Biochemist: The target is an aminoalkylphosphonate N-acetyltransferase from Xanthobacteraceae, and the binder is an 82-residue minibinder.

Target sequence: MAAEFDAVLSVAPVLIEPATRADLPAIVEILALETMFGVRDSVDPADFADYEQAFAAIADDPRTTLYVARVGGRVLGTFQLLLMRALTRHGAVLAIAEAVQVHPEARGQGVGGAMMAFAAEEAKRRGAASLQLVSNKKRLDAHRFYERAGFEKRLDGFKMEL

Starting binder: MSEREKEIIEALRKILRLLKKAKEENDEEFLRKLKVRIAAFIEELEDIRPEDYKDSKEYFKVLMKDNIDEVIKFLEEFLEKQ

Where is the site?

Structural biologist: It is mostly helical: the target's N-terminal helix and following loop, the stretch from G108 to R125, and the region around R148. All structures and binding outcomes here are computational estimates, and none has been measured.

Biochemist: The starting binder is our template, and each mutation is in the binder. Up, down or flat: binding after E7P?

Structural biologist: Down, far down, in the prediction. E7 sits in the binder's first helix against target V11, and the variant has no reliable docked pose. Proline cannot donate a backbone hydrogen bond, so it probably disturbs that helix.

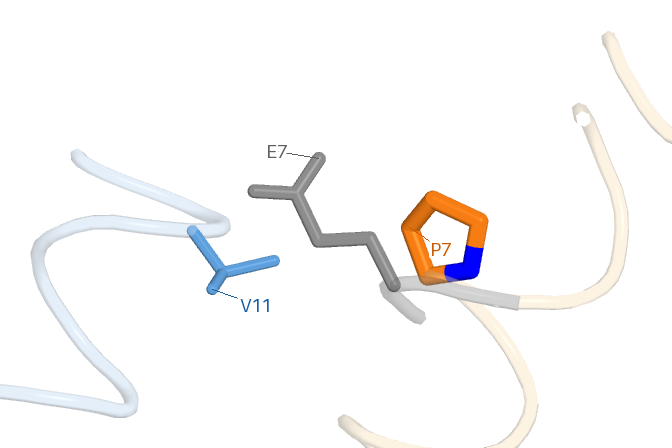
E7P near target V11, with the variant overlaid on the earlier pose, the old side chain gray, the new one orange and the target blue. Dashes in these pictures mark polar contacts in a single prediction; some don't hold up in repeat predictions, and the text doesn't count them.

Biochemist: Would K14V make the binder better?

Structural biologist: Probably not; predicted binding looks unchanged. The first-helix lysine lies against target E4 and V8, while valine reaches only V8. The contact with E4 seems dispensable, and the template stays.

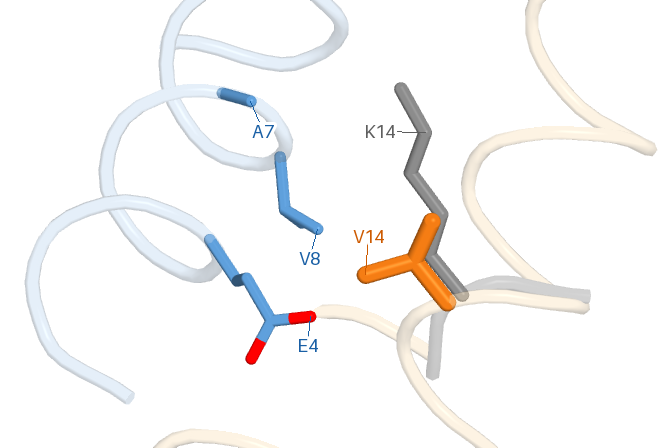
K14V with target E4, A7 and V8.

Biochemist: Claim: the A11G variant and the template bind about equally. True or false?

Structural biologist: False; the variant is predicted to bind worse. Alanine's methyl group rests on target V11, whereas glycine only grazes target L9. Removing the methyl likely costs a snug hydrophobic contact and makes the first helix more flexible.

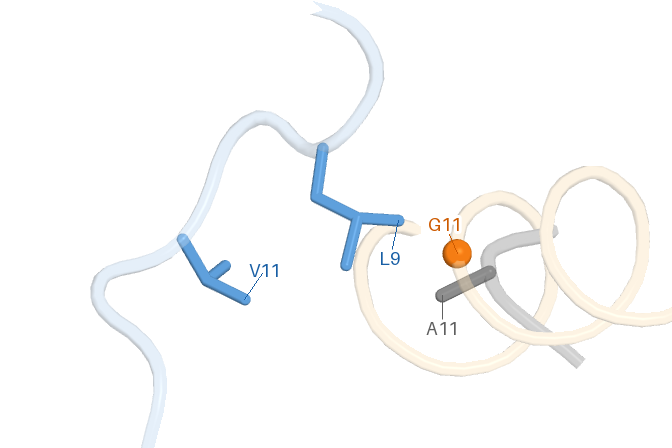
A11G with target L9 and V11.

Biochemist: Does R32E+E46D bind more tightly or more loosely than the template?

Structural biologist: Far more loosely, by prediction. In the binder's second helix, R32 lies against target E121 and R125, and E46 forms a salt bridge with target R148. The variant cannot be placed with confidence. An acid beside target E121 may be repelled, and aspartate may be too short for the bridge, but the effects cannot be separated.

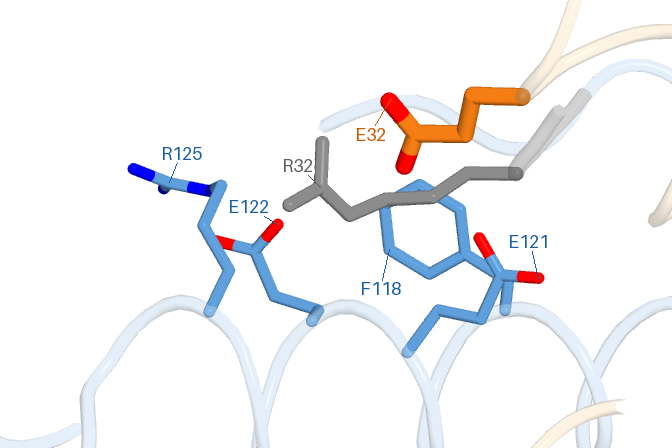
R32E with target F118, E121, E122 and R125.

Biochemist: How does E46Q fare against the template?

Structural biologist: About equally in the model. Neutral glutamine gives up the salt bridge and hardly reaches target R148. Binder K57 also leaves that arginine, while binder E43 gains contact with target F145. The bridge appears expendable, but with no improvement the template stands.

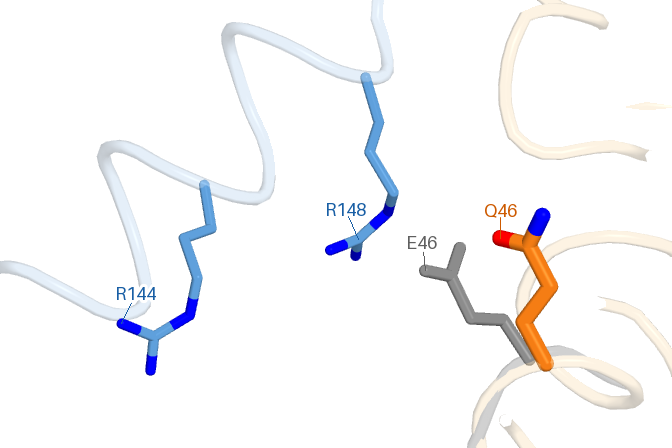
E46Q with target R144 and R148.

Biochemist: Up, down or flat after A40I?

Structural biologist: Sharply down, as computed. A40, in the second helix, sits against target G110, and isoleucine leaves no trustworthy pose. Packing against glycine brings the binder close to the target's backbone, so there is probably no room for a branched side chain.

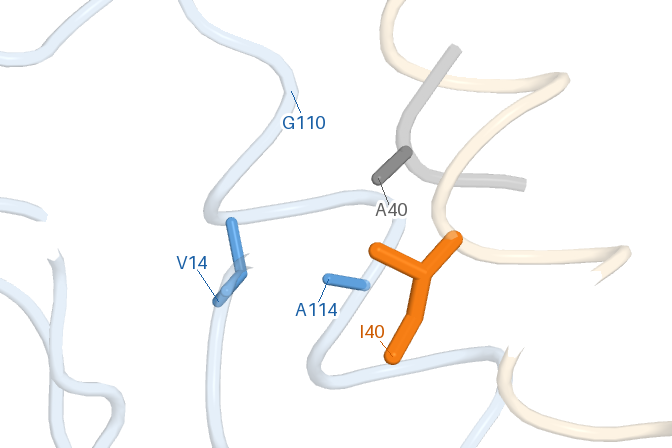
A40I with target V14, G110 and A114.

Biochemist: Would R17N+L18Y improve the binder?

Structural biologist: Probably not; modelled binding is about the same. Asparagine loses R17's salt bridge to target E4. L18 covers target M1, E4 and F5, while tyrosine keeps only F5. Elsewhere, binder R4 and A11 let go of target V11, but binder I15 reaches target F5 and binder R37 pairs with target D6. Gains may offset losses.

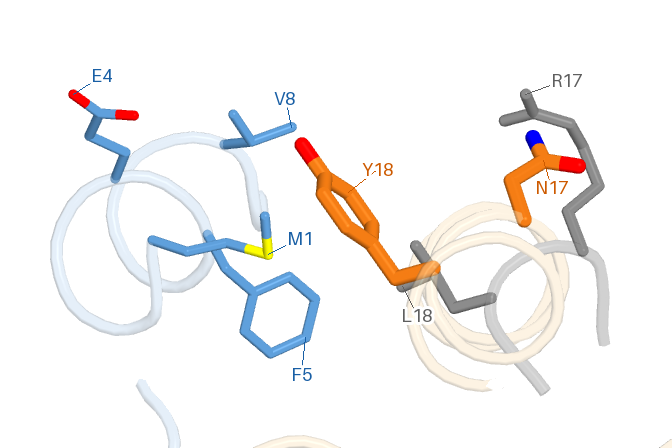
R17N+L18Y with target M1, E4, F5 and V8.

Biochemist: Claim: R32K binds about as well as the template. True or false?

Structural biologist: False; it is predicted to bind far worse. Lysine still touches target E121, but no longer packs against target R125, although its positive charge stays nearby. Binder R4 and A11 also lose target V11. Arginine's flat, delocalized charge may suit this spot better; keeping the charge is evidently not enough.

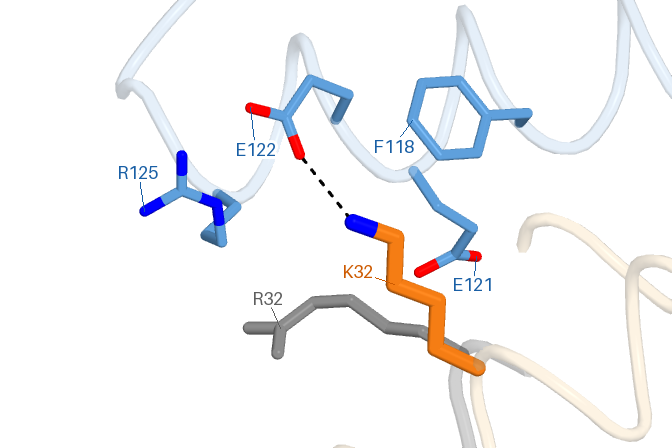
R32K with target F118, E121, E122 and R125.

Biochemist: Is K65W a tighter or looser binder than the template?

Structural biologist: Much looser in the prediction, with no dependable pose. K65, in the third helix, only brushes target K124, so its contacts do not explain the drop.

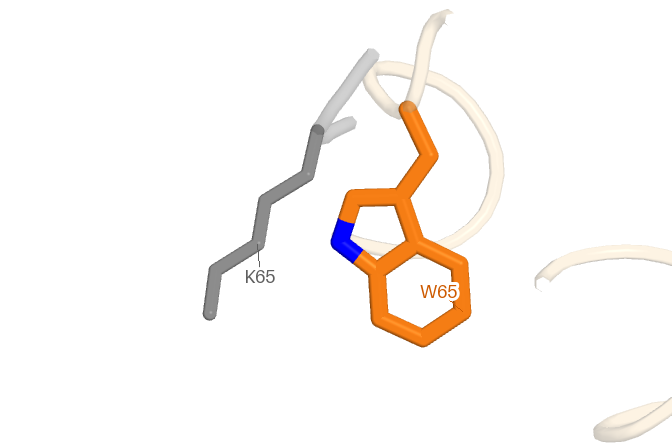
K65W, with no target residue close enough to be drawn.

Biochemist: How does E43W+Y53D compare with the template?

Structural biologist: It fares far better in the prediction and becomes the template. E43, in the second helix, lies on target G110, G112 and G113. Tryptophan keeps that footing, extends over target F145, R148 and A149, and adds a backbone hydrogen bond with R148. Binder D47 now forms a salt bridge with that arginine. Loop position 53 has no lasting target contact before or after. A broad ring covering this glycine-rich surface is a plausible explanation, though neither mutation is tested alone.

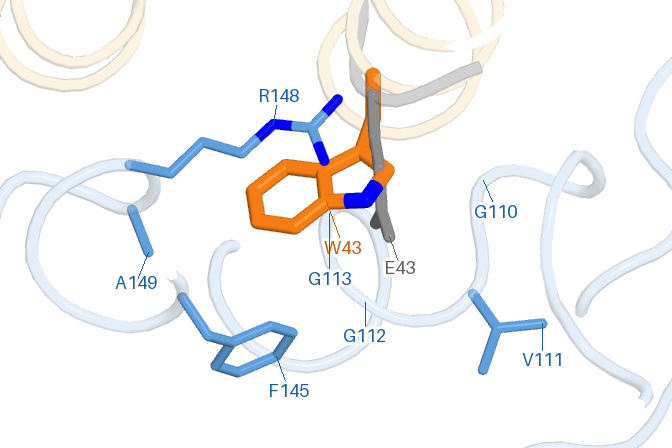
E43W with target G110, G112, G113, F145, R148 and A149.

Biochemist: On that template, is binding up, down or flat after R4M?

Structural biologist: Far down, the model says. This first-helix arginine touches target V11 and hydrogen-bonds to its backbone. Methionine's side chain cannot donate that bond and makes no persistent contact. Binder A11 also loses target V11, and binder R17 its bridge to target E4, suggesting that R4 helps seat the helix.

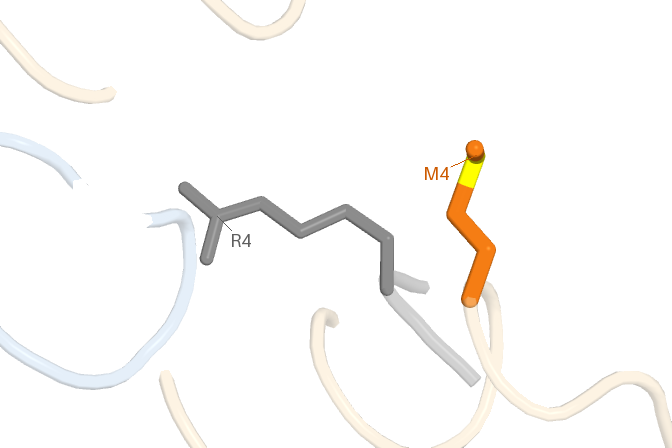
R4M, with the old binder overlaid on the new pose and no target residue close enough to be drawn.

Biochemist: Would I15Q+V36F make the binder better?

Structural biologist: Probably not; predicted binding is worse. I15 rests on target V8, while polar glutamine merely skims target L9. V36, in the second helix, nestles against target A114, A117 and F118; phenylalanine trades A114 for E121. The pose shifts, and binder R4 loses its hydrogen bond. Lost hydrophobic packing, added bulk or both could be responsible.

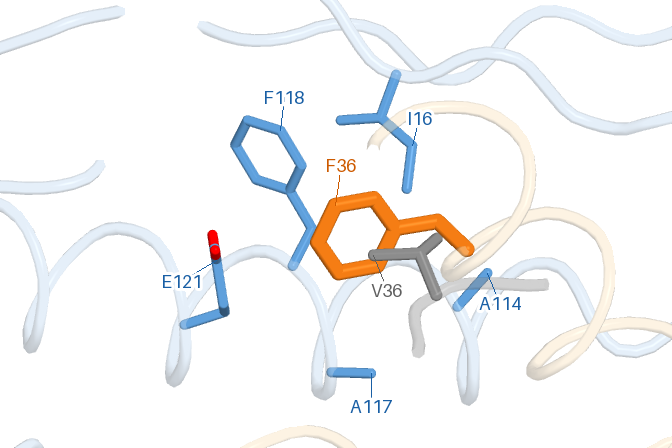
V36F with target I16, A114, A117, F118 and E121.

Biochemist: Claim: F41L and the template bind about equally. True or false?

Structural biologist: False; F41L is predicted to bind better, and it is the new template. The second-helix phenylalanine touches target V8, V11 and A12, while leucine keeps A12. Binder K14 gains target A7. A smaller hydrophobe may let the helices settle more comfortably, though the contacts alone do not explain the gain.

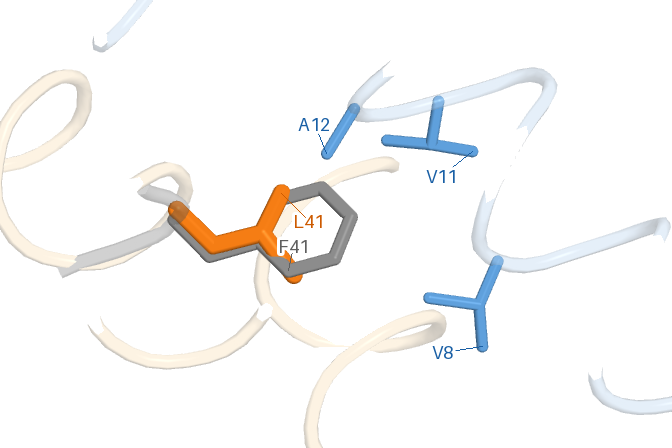
F41L with target V8, V11 and A12.

Biochemist: Does K21M+R32N bind more tightly or more loosely?

Structural biologist: Neither; it is expected to bind about as well, so the template stays. Methionine lies on target M1, as lysine does. Asparagine leaves target R125 and scarcely meets E121, while binder K57 and L63 gain backbone hydrogen bonds to the target. Arginine at 32 is therefore not indispensable here. A short neutral residue may avoid the charge conflicts of lysine or glutamate, but the template differs and K21M comes along.

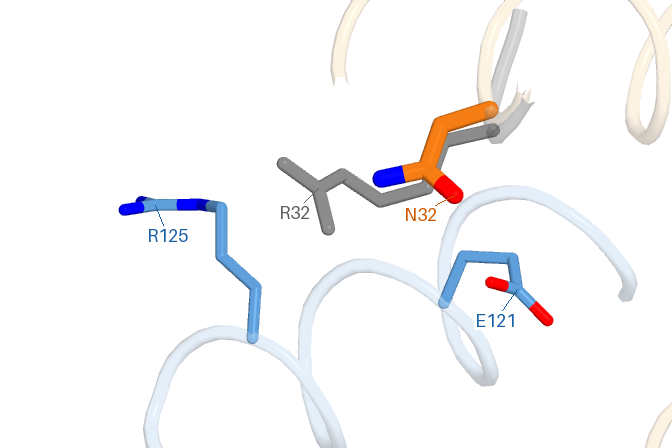
R32N with target E121 and R125.

Biochemist: How does V36Y fare?

Structural biologist: Far worse than the template, by prediction. Tyrosine keeps valine's contacts with target A114, A117 and F118 and even adds a hydrogen bond to target E121. Yet binder R4 loses its bond to target V11, and binder K14 leaves target E4 and A7. As may happen with phenylalanine, a large ring here seems to lever the first helix out of position.

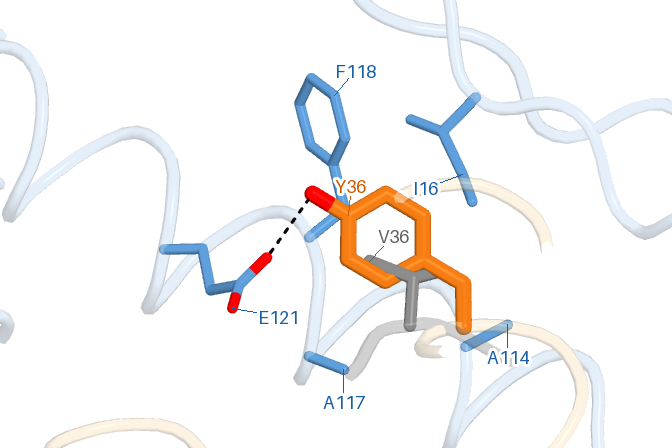
V36Y with target I16, A114, A117, F118 and E121.

Biochemist: Up, down or flat after W43Y?

Structural biologist: Flat, as modelled, so tryptophan stays. Tyrosine loses target G110 and G112 but still covers G113, F145 and R148, and adds hydrogen bonds to the backbone of target F145 and A149. Polar contacts may compensate for the smaller ring.

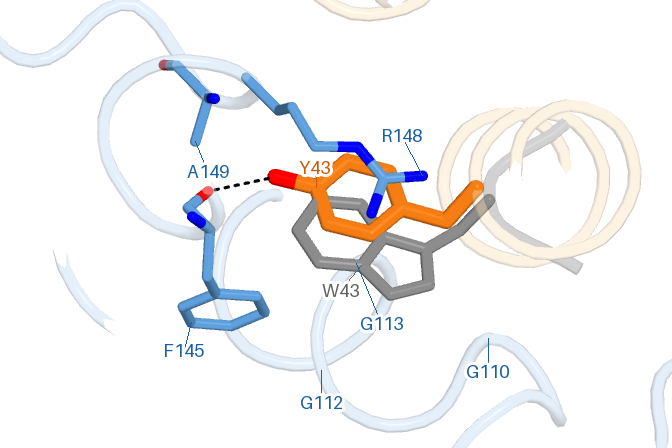
W43Y with target G110, G112, G113, F145, R148 and A149.

Biochemist: Would K57R make the binder better?

Structural biologist: Probably, yes; predicted binding improves, making this the template. In the third helix, K57 now touches target E147. Arginine keeps that contact and adds target R148, with a hydrogen bond between their backbones. Binder D53 gains a salt bridge to target R144, although binder K61 loses one to target E152. The broader side chain may help seat this end of the binder.

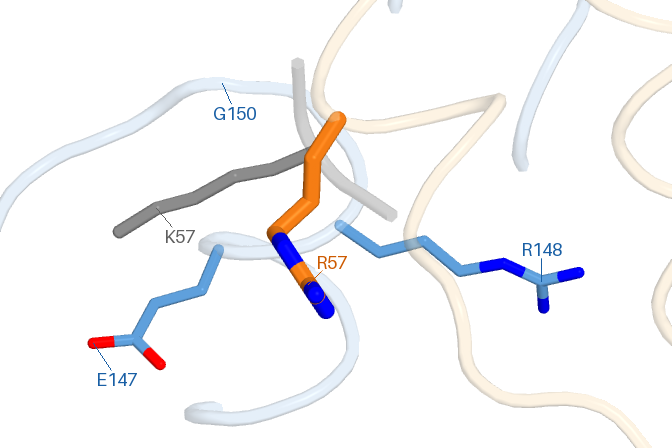
K57R with target E147, R148 and G150.

Biochemist: Claim: D53E and the template bind about equally. True or false?

Structural biologist: True, according to the prediction, and aspartate stays. D53 bridges to target R144 and R148, whereas the longer glutamate holds no stable contact, and binder R57 loses target E147. These loop salt bridges apparently contribute little, perhaps because water competes for them.

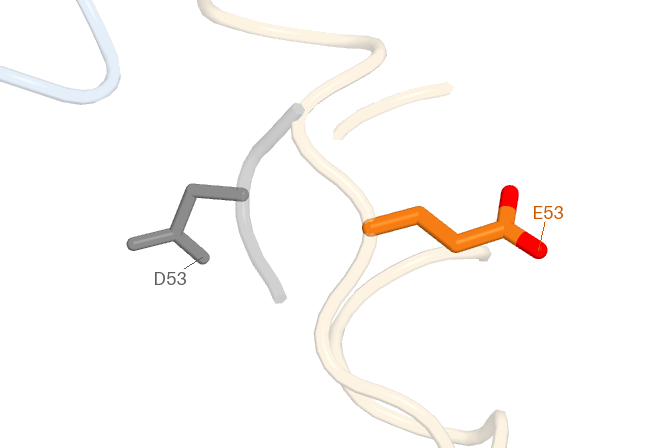
D53E, with the old binder overlaid on the new pose and no target residue close enough to be drawn.

Biochemist: Which design is best overall?

Structural biologist: The one carrying F41L+E43W+Y53D+K57R. It is predicted to bind far better than the start, with a confidently modelled interface.

Final binder: MSEREKEIIEALRKILRLLKKAKEENDEEFLRKLKVRIAALIWELEDIRPEDDKDSREYFKVLMKDNIDEVIKFLEEFLEKQ

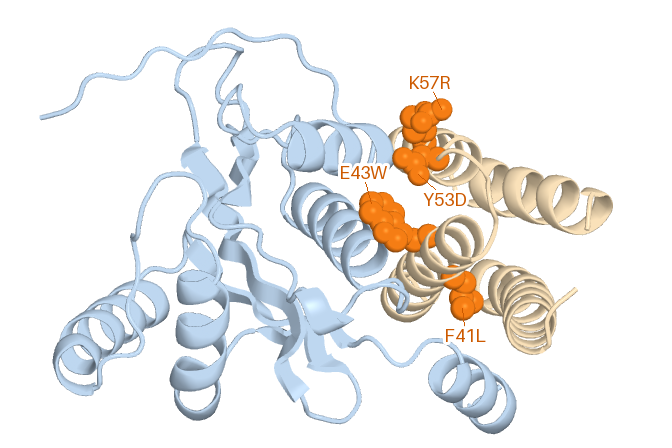
The final complex, with the target pale blue, the binder pale orange and the side chains that differ from the start as orange spheres.

Biochemist: What does this target want from a binder?

Structural biologist: Along the target's N-terminal helix, the predictions favor arginine at binder position 4 to reach the backbone of target V11, alanine at 11, and leucine over phenylalanine at 41. Binder positions 14, 17, 18 and 21 tolerate the changes tried.

Against target G110 to F118, they favor compact side chains: valine at binder position 36 and alanine at 40. Over target G113, F145 and R148, they favor tryptophan or tyrosine at binder position 43, with arginine at 57 alongside. The salt bridges from binder positions 46 and 53 look optional.

They disfavor proline at binder position 7, glycine at 11, methionine at 4, bulk at 36 or 40, tryptophan at 65, and lysine or possibly glutamate at 32. An added contact seems to help only when the rest of the interface stays seated.